Editing a nanobody against an acyl carrier protein

The target is the acyl carrier protein of Stutzerimonas nitrititolerans.

Target sequence: MAIVTSQEIKNAFLKANVDFDINTLKADVAFREQGVDSLDFATLLLSIEEAFGVSIPDDKMESLQTIDQICSFVVEHTA

Starting nanobody, numbered sequentially along the chain: QVQLVESGGGLVQAGGSLRLSCAASGSSFIILIQGWYRQAPGKQRELVATIDSRGRITYADSVKGRFTISRDNAKNTVYLQMNSLKPEDTAVYYCRHWVIPEDPLRSYWGQGTQVTVSS

Predicted starting complex, target first:
């Protein structure tokens, strides 16, 4: 069973150029509720595409509002 | 809504230079991130360079020191200056803009422009 943990997602975020401490993120809370602005959100999604070799469709970007949701997306879209 | 128009591709000898441009047009958008990607035949598309709305820049290791990303905010245009070109830089180059319309975050891609570097 393929598993991508919240820590692996956070590790990918560490390479992103964002203005907040990645380690403060809660995995089941929406990014906007944790003070992540639109630029940083886009930057986090870009870092996921690059780290896991996935392409995030425009119609999925709103559904990826938590680390847990990103984990599920990455598992589903990587072999 | 947002249209991206790429230009500047072409055929060049190894060691030469090209400058790609990507002009954005459309109504009521704020640009967050502008980037260049490339895809060579039989290979996966790869990120080449980005510049964000705060002026932060990234480059792929394979192009550092040779390529420079820049922008002209007055023209909503992003550029990629490609120097010291090598045959392995041969690819279709795509621009991508991450924007905020009034609704959710979106990204837009250009059609791509061919860059061919002969040895």
């Amino acid at each position: 069973m393929a598993i991508v943990t919240s820590q692996e997602i956070k590790n990918a975020f560490l390479k992103a150029n964002v203005d907040f401490d990645i380690n403060t993120l809660k995995a089941d809370v929406a990014f906007r509720e944790q003070g992540v602005d639109s630029l940083d959100f886009a930057t986090l999604l870009l870092s996921i595409e690059e780290a896991f070799g996935v392409s995030i469709p425009d119609d999925k970007m709103e559904s990826l509002q938590t680390i847990d949701q990103i984990c599920s997306f990455v598992v589903e879209h990587t072999a | 809504q947002v249209q991206l128009v790429e230009s500047g591709g072409g055929l060049v000898q190894a060691g030469g230079s090209l400058r790609l441009s990507c002009a954005a047009s459309g109504s009521s958008f704020i640009i967050l991130i502008q980037g260049w990607y490339r895809q060579a035949p039989g290979k996966q598309r790869e990120l080449v360079a980005t510049i964000d709305s705060r002026g932060r820049i990234t480059y792929a290791d394979s192009v550092k020191g040779r390529f420079t990303i820049s922008r002209d905010n007055a023209k909503n245009t992003v550029y990629l200056q490609m120097n010291s070109l090598k045959p392995e830089d041969t690819a279709v180059y795509y621009c991508r803009h991450w924007v905020i319309p009034e609704d959710p975050l979106r990204s837009y891609w250009g059609q791509g422009t061919q860059v061919t570097v002969s040895s």

All structures and binding effects described here come from computation, not from measurement.

The first mutant puts methionine in place of Ser53 in the nanobody's CDR2, where the serine only grazes the target's Leu39. For binding to the target, this edit is predicted to be inconsequential. Methionine rests against Leu39, but the added contact seems to be worth little. The starting sequence remains the template, the best design so far and the one on which each mutant is built and judged.

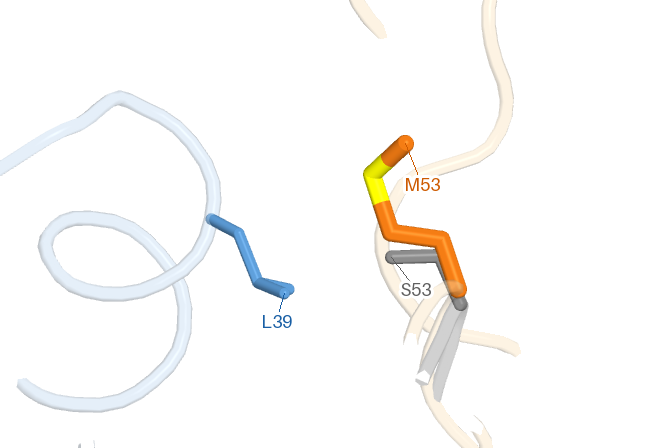
Methionine in place of Ser53 near the target's Leu39, with the old side chain gray, the new one orange and target residues blue. The close-ups each come from a single predicted structure, whose polar contacts are dashed; the text follows the consensus of the predictions, so the two can differ.

The next mutant has glycine in place of Glu102, a CDR3 residue with no lasting contact with the target. This variant is predicted to be a better binder than the template. Glycine makes no steady contact either, so contacts do not explain the gain. Removing a negative charge may help near this acidic target, or the loop may benefit from more freedom. Gly102 joins the template.

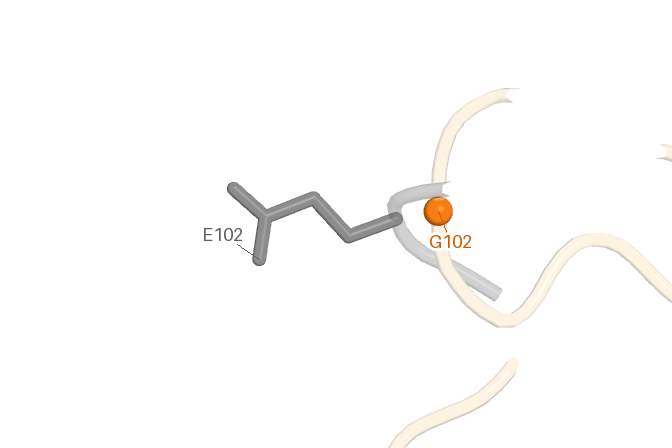
Glycine in place of Glu102, with no target residue close enough to be drawn.

Two CDR2 edits come together: isoleucine in place of Asp52 and tyrosine in place of Arg56. The aspartate lies against the target's Leu39, while the arginine forms salt bridges with the target's Asp19 and Asp40 and hydrogen-bonds to the backbone of its Asn17. The computed result is weaker binding. Both new side chains simply lean on Asn17, and the nanobody's Arg54 trades its bridge to Asp19 for hydrogen bonds to Asn17. Losing the charge pairs is a plausible cause, though neither edit is tested alone. Both are dropped.

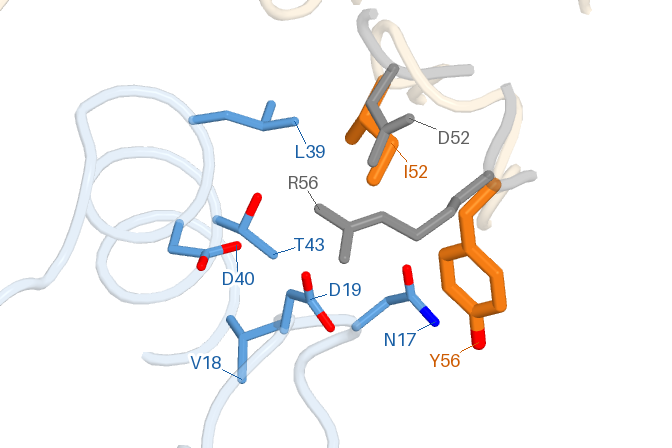
Isoleucine in place of Asp52 and tyrosine in place of Arg56, with the target's Asn17, Asp19, Leu39 and Asp40.

Another mutant carries glycine in place of both Leu32 and Ser53. The leucine, in CDR1, covers the target's Ser38 and Leu39, and the serine brushes Leu39. The pair is predicted to harm binding. Gly32 hardly reaches Leu39, Gly53 has no steady partner, and several CDR3 contacts shift. The lost nonpolar cover probably matters, although two glycines could also loosen the loops. The template is unchanged.

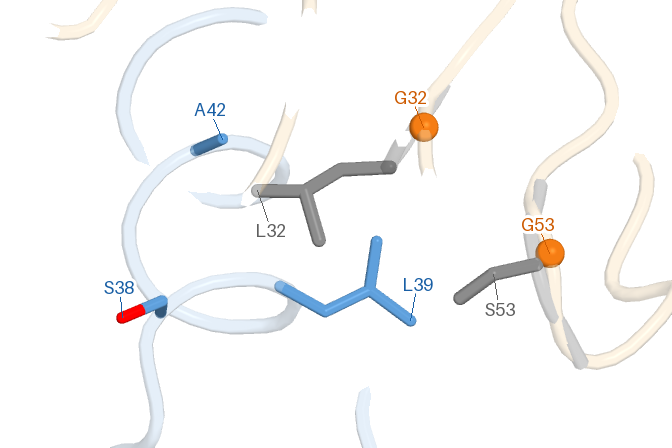
Glycines in place of Leu32 and Ser53, with the target's Ser38, Leu39 and Ala42.

Next comes leucine in place of Arg54, a CDR2 residue that pairs with the target's Asp19 and Asp37 and lies along its Leu39. In the prediction, this variant is a worse binder than the template. Leucine keeps the contact with Leu39 but cannot form salt bridges, which suggests that the arginine's charge matters in addition to its greasy stem. Arg54 stays.

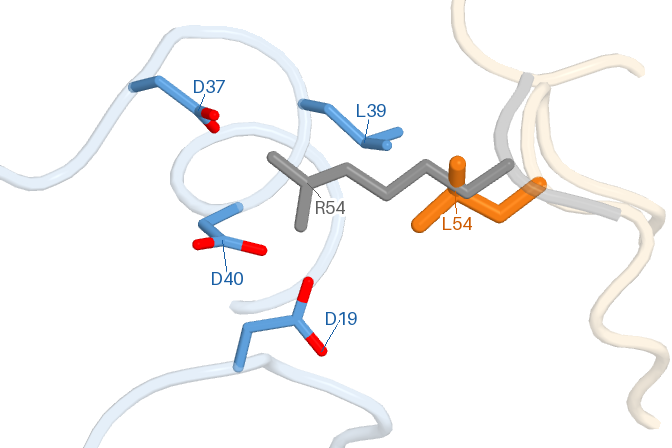
Leucine in place of Arg54, with the target's Asp19, Asp37, Leu39 and Asp40.

In CDR3, arginine goes in place of Pro104, which sits against the target's Glu62. The calculation gives tighter binding. Arginine also rests on Glu62, and the backbone of the nanobody's neighboring Leu105 gains a hydrogen bond to that glutamate. No steady salt bridge appears in this model, so the benefit may come from releasing the backbone from proline's rigid ring. Arg104 is carried forward.

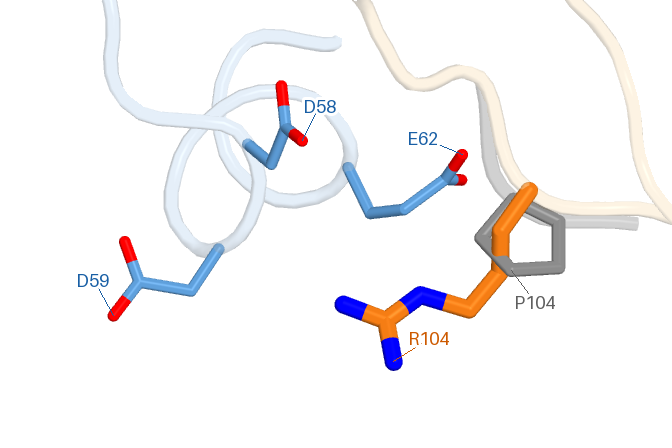
Arginine in place of Pro104, with the target's Asp58, Asp59 and Glu62.

The following mutant has valine in place of Leu105. This CDR3 leucine touches the target's Phe41, Ala42 and Met61, and its backbone bonds to Glu62. The edit is expected to make little difference to binding. The shorter valine keeps Phe41 and Ala42 but loses Met61 and the hydrogen bond, while the nanobody's Arg104 forms a salt bridge with Glu62. These changes may offset one another. The template keeps Leu105.

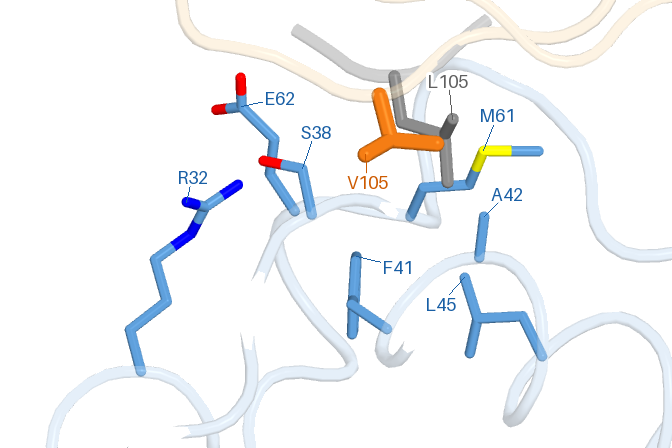
Valine in place of Leu105, with the target's Phe41, Ala42, Met61 and Glu62.

Leucine in place of Arg96 is then combined with asparagine in place of Ser107, both in CDR3. The arginine forms a salt bridge with the target's Glu49, and the serine has a backbone hydrogen bond with the target's Asp58. This variant is modelled as a far worse binder than the template. Asn107 retains that bond and reaches the target's Met61, but Leu96 has no steady partner, and the nanobody's Ile33 loses touch with the target's Leu39. The broken bridge is the likelier cause, though the pair does not prove it. Neither edit is kept.

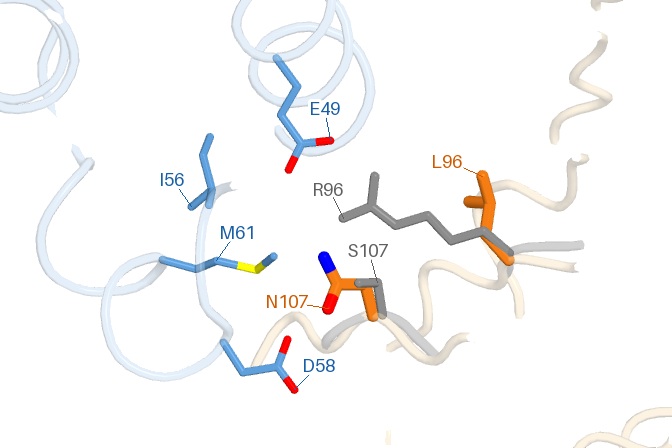
Leucine in place of Arg96 and asparagine in place of Ser107, with the target's Glu49, Asp58 and Met61.

The next mutant combines isoleucine in place of Ser53, which skims the target's Leu39, with proline in place of Arg104, which lies against the target's Glu62. Weaker binding is computed. Isoleucine settles on Leu39, proline still meets Glu62, and the nanobody's Asp103 pairs with the target's Arg32, but the backbone bond from Leu105 to Glu62 disappears. Restoring proline undoes an earlier gain and could account for the result, leaving the isoleucine's own effect unknown. The template stands.

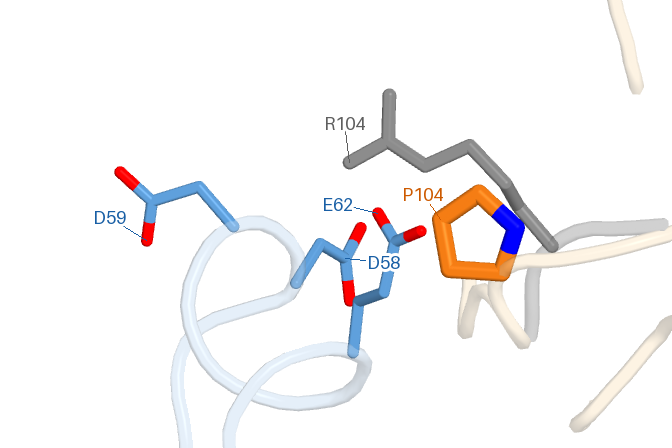
Proline in place of Arg104, with the target's Asp58, Asp59 and Glu62.

Another CDR3 mutant has leucine in place of Pro101 and threonine in place of Ser107. The proline has no steady target contact, and the serine bonds through the backbone with the target's Asp58. Together the edits are predicted to be highly beneficial. Threonine keeps that bond and adds another to Asp58, while Leu101 finds no regular partner. The backbone of the nanobody's Ile57 gains a hydrogen bond to the target's Asn17, and Leu105 loses its bond to Glu62. A firmer hold on Asp58 and a less constrained loop could both contribute, and the credit cannot be divided. Both edits enter the template.

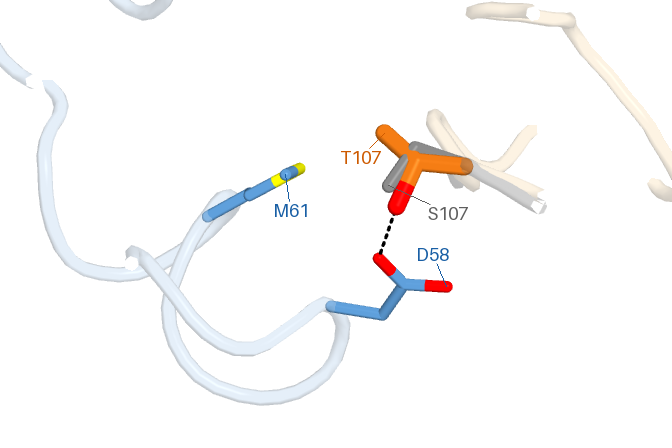
Threonine in place of Ser107, with the target's Asp58 and Met61.

Tyrosine is now tried in place of Arg104, which in this template forms a salt bridge with the target's Glu62. The variant is predicted to bind about as well as the template. Tyrosine lies against Glu62 without pairing charges, and the bond between the nanobody's Ile57 and the target's Asn17 is lost. Neither the bridge nor that bond appears essential. Arg104 is retained.

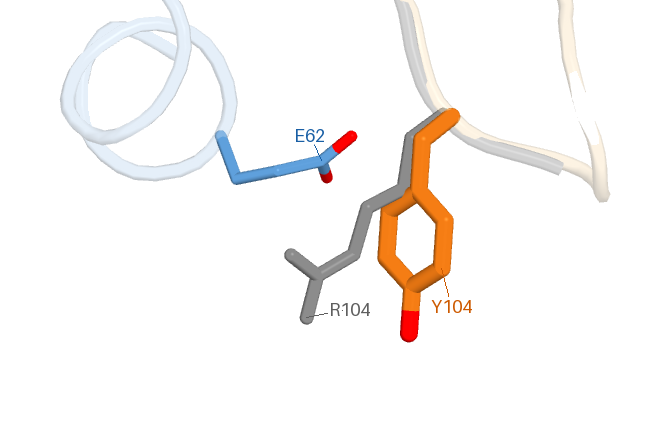
Tyrosine in place of Arg104, with the target's Glu62.

The next mutant puts phenylalanine in place of Trp98 and proline in place of Arg104. The CDR3 tryptophan spreads across the target's Ala42, Leu45, Leu46, Glu49 and Met61, and the arginine pairs with its Glu62. Binding is computed to weaken. The smaller ring reaches only Ala42 and Leu46, and proline touches Glu62 without a salt bridge. Poorer coverage of this largely nonpolar patch is a reasonable explanation, but the returning proline could also be responsible. Both edits are discarded.

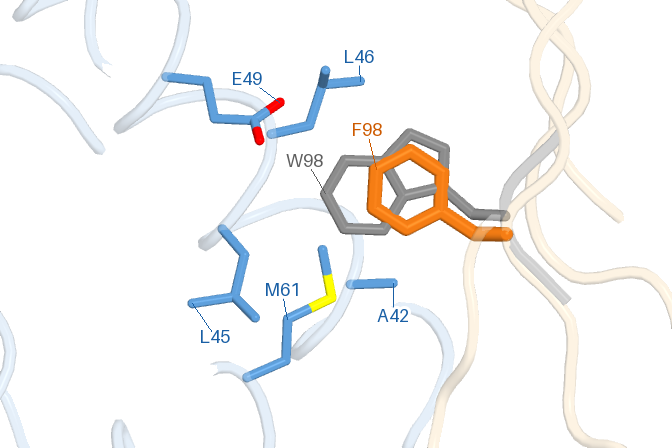
Phenylalanine in place of Trp98, with the target's Ala42, Leu45, Leu46, Glu49 and Met61.

Back in CDR2, phenylalanine goes in place of Arg54, which now bridges to the target's Asp19, Asp37 and Asp40 and lies along its Leu39. The predicted effect on binding is harmful. The ring keeps the Leu39 contact but, like leucine before it, offers the aspartates no charge. A new contact between the nanobody's Ile100 and the target's Ser38 apparently does not compensate. Arg54 stays.

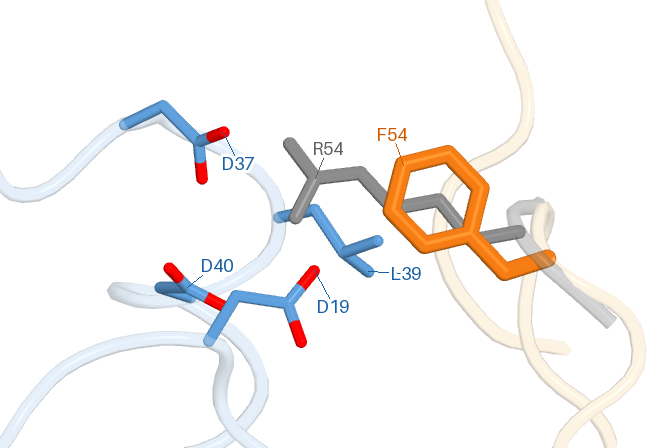
Phenylalanine in place of Arg54, with the target's Asp19, Asp37, Leu39 and Asp40.

Another mutant has leucine in place of Arg104, the partner of the target's Glu62. It is modelled as roughly the template's equal. Leucine rests on Glu62 with no salt bridge. Since arginine, tyrosine and leucine all serve here, the earlier gain probably owes more to removing proline than to adding charge. The template is unchanged.

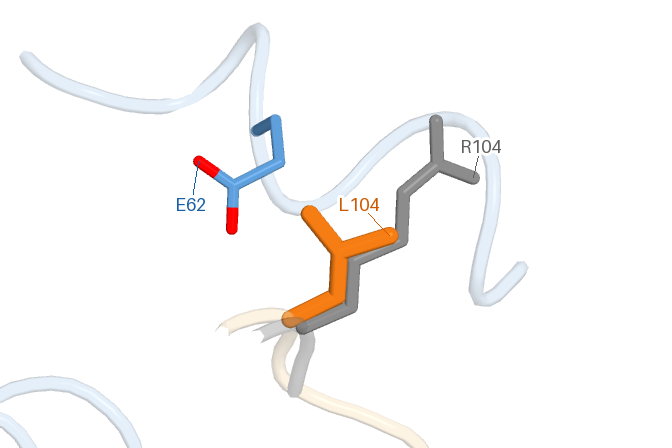
Leucine in place of Arg104, with the target's Glu62.

Lysine then goes in place of Arg54, which engages the target's Asp19, Asp37, Asp40 and Leu39. The computation shows essentially unaltered binding. Lysine keeps the Leu39 contact and a salt bridge to Asp19 alone. Set beside leucine and phenylalanine, this suggests that a positive charge matters here more than arginine's full network of bridges. The template keeps its arginine.

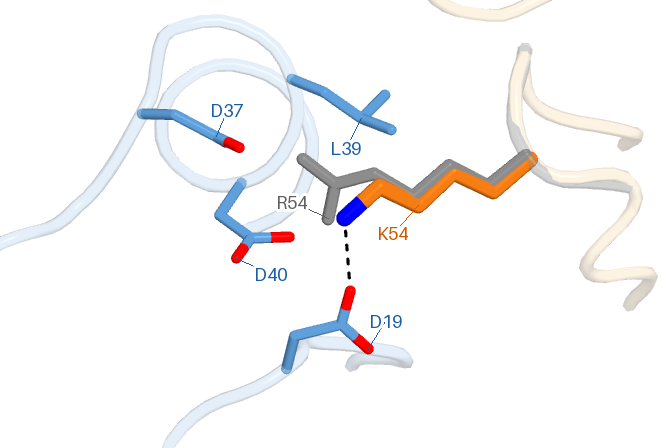
Lysine in place of Arg54, with the target's Asp19, Asp37, Leu39 and Asp40.

In CDR3, phenylalanine is tried in place of Arg106, which only just reaches the target's Asp58. The edit is predicted to be of little consequence for binding. The ring makes fuller contact with Asp58, but an aromatic face has little to offer a carboxylate, and the arginine had no salt bridge to lose. The edit is not adopted.

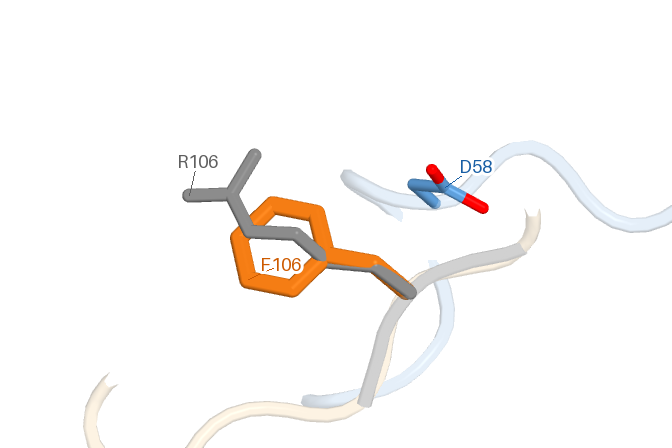
Phenylalanine in place of Arg106, with the target's Asp58.

The next mutant has tyrosine in place of Arg96, which pairs with the target's Glu49. This variant is predicted to be a far worse binder than the template. Tyrosine loses the bridge and merely grazes the target's Leu46. The nanobody's Ile33 again loses the target's Leu39, and a new hydrogen bond from framework Tyr37 to the target's Glu50 does not make up the deficit. This single edit isolates Arg96 and suggests that its salt bridge helps seat the wider interface. Arg96 stays.

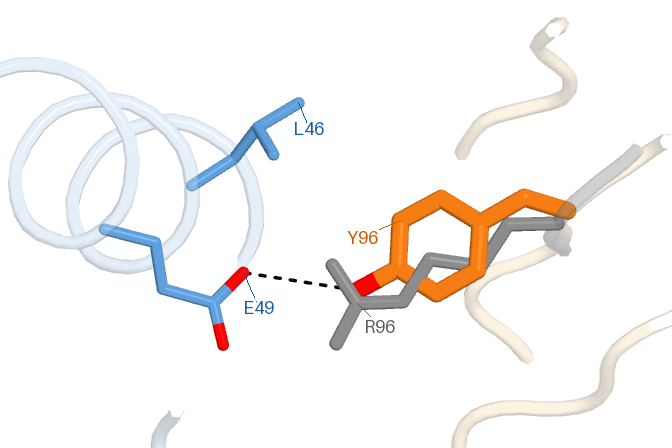
Tyrosine in place of Arg96, with the target's Leu46 and Glu49.

The best design overall carries leucine in place of Pro101, glycine in place of Glu102, arginine in place of Pro104 and threonine in place of Ser107, all in CDR3. It is predicted to bind far better than the starting nanobody, and its interface is modelled with confidence.

Final sequence: QVQLVESGGGLVQAGGSLRLSCAASGSSFIILIQGWYRQAPGKQRELVATIDSRGRITYADSVKGRFTISRDNAKNTVYLQMNSLKPEDTAVYYCRHWVILGDRLRTYWGQGTQVTVSS

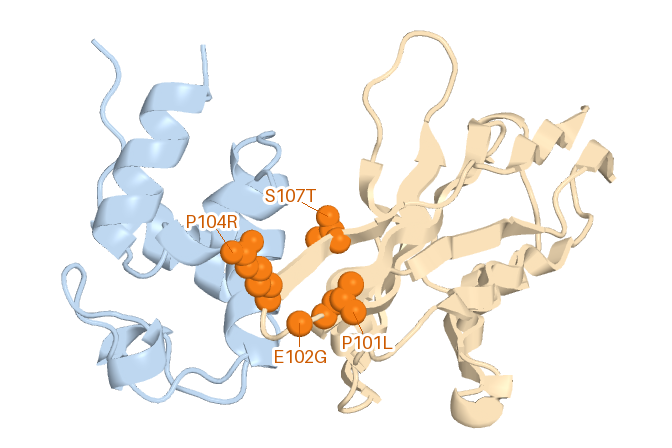
The whole final complex, with the target pale blue, the nanobody pale orange and the side chains that differ from the start as orange spheres.

Against this target, the predictions favor nonpolar side chains over the helical patch from Leu39 to Leu46 and nearby Met61, with positive charges facing the acidic residues around it. The nanobody's Leu32, Ile33, Trp98 and Leu105 supply the nonpolar cover. Valine is tolerated at 105, whereas mutants that shrink 32 or 98 fare worse, though each includes a second edit. The clearest preferences are arginine at 96, facing the target's Glu49, and arginine or lysine at 54, facing its Asp19. Arg56, paired with the target's Asp19 and Asp40, also looks worth keeping.

In the nanobody's CDR3, the predictions favor glycine over glutamate at 102, a residue other than proline at 104, and Leu101 together with Thr107, which hydrogen-bonds to the target's Asp58. Extra nonpolar contact at 53 or 106 brings no evident gain. Above all, they argue against trading the positive charge at 54 or 96 for an uncharged, hydrophobic side chain.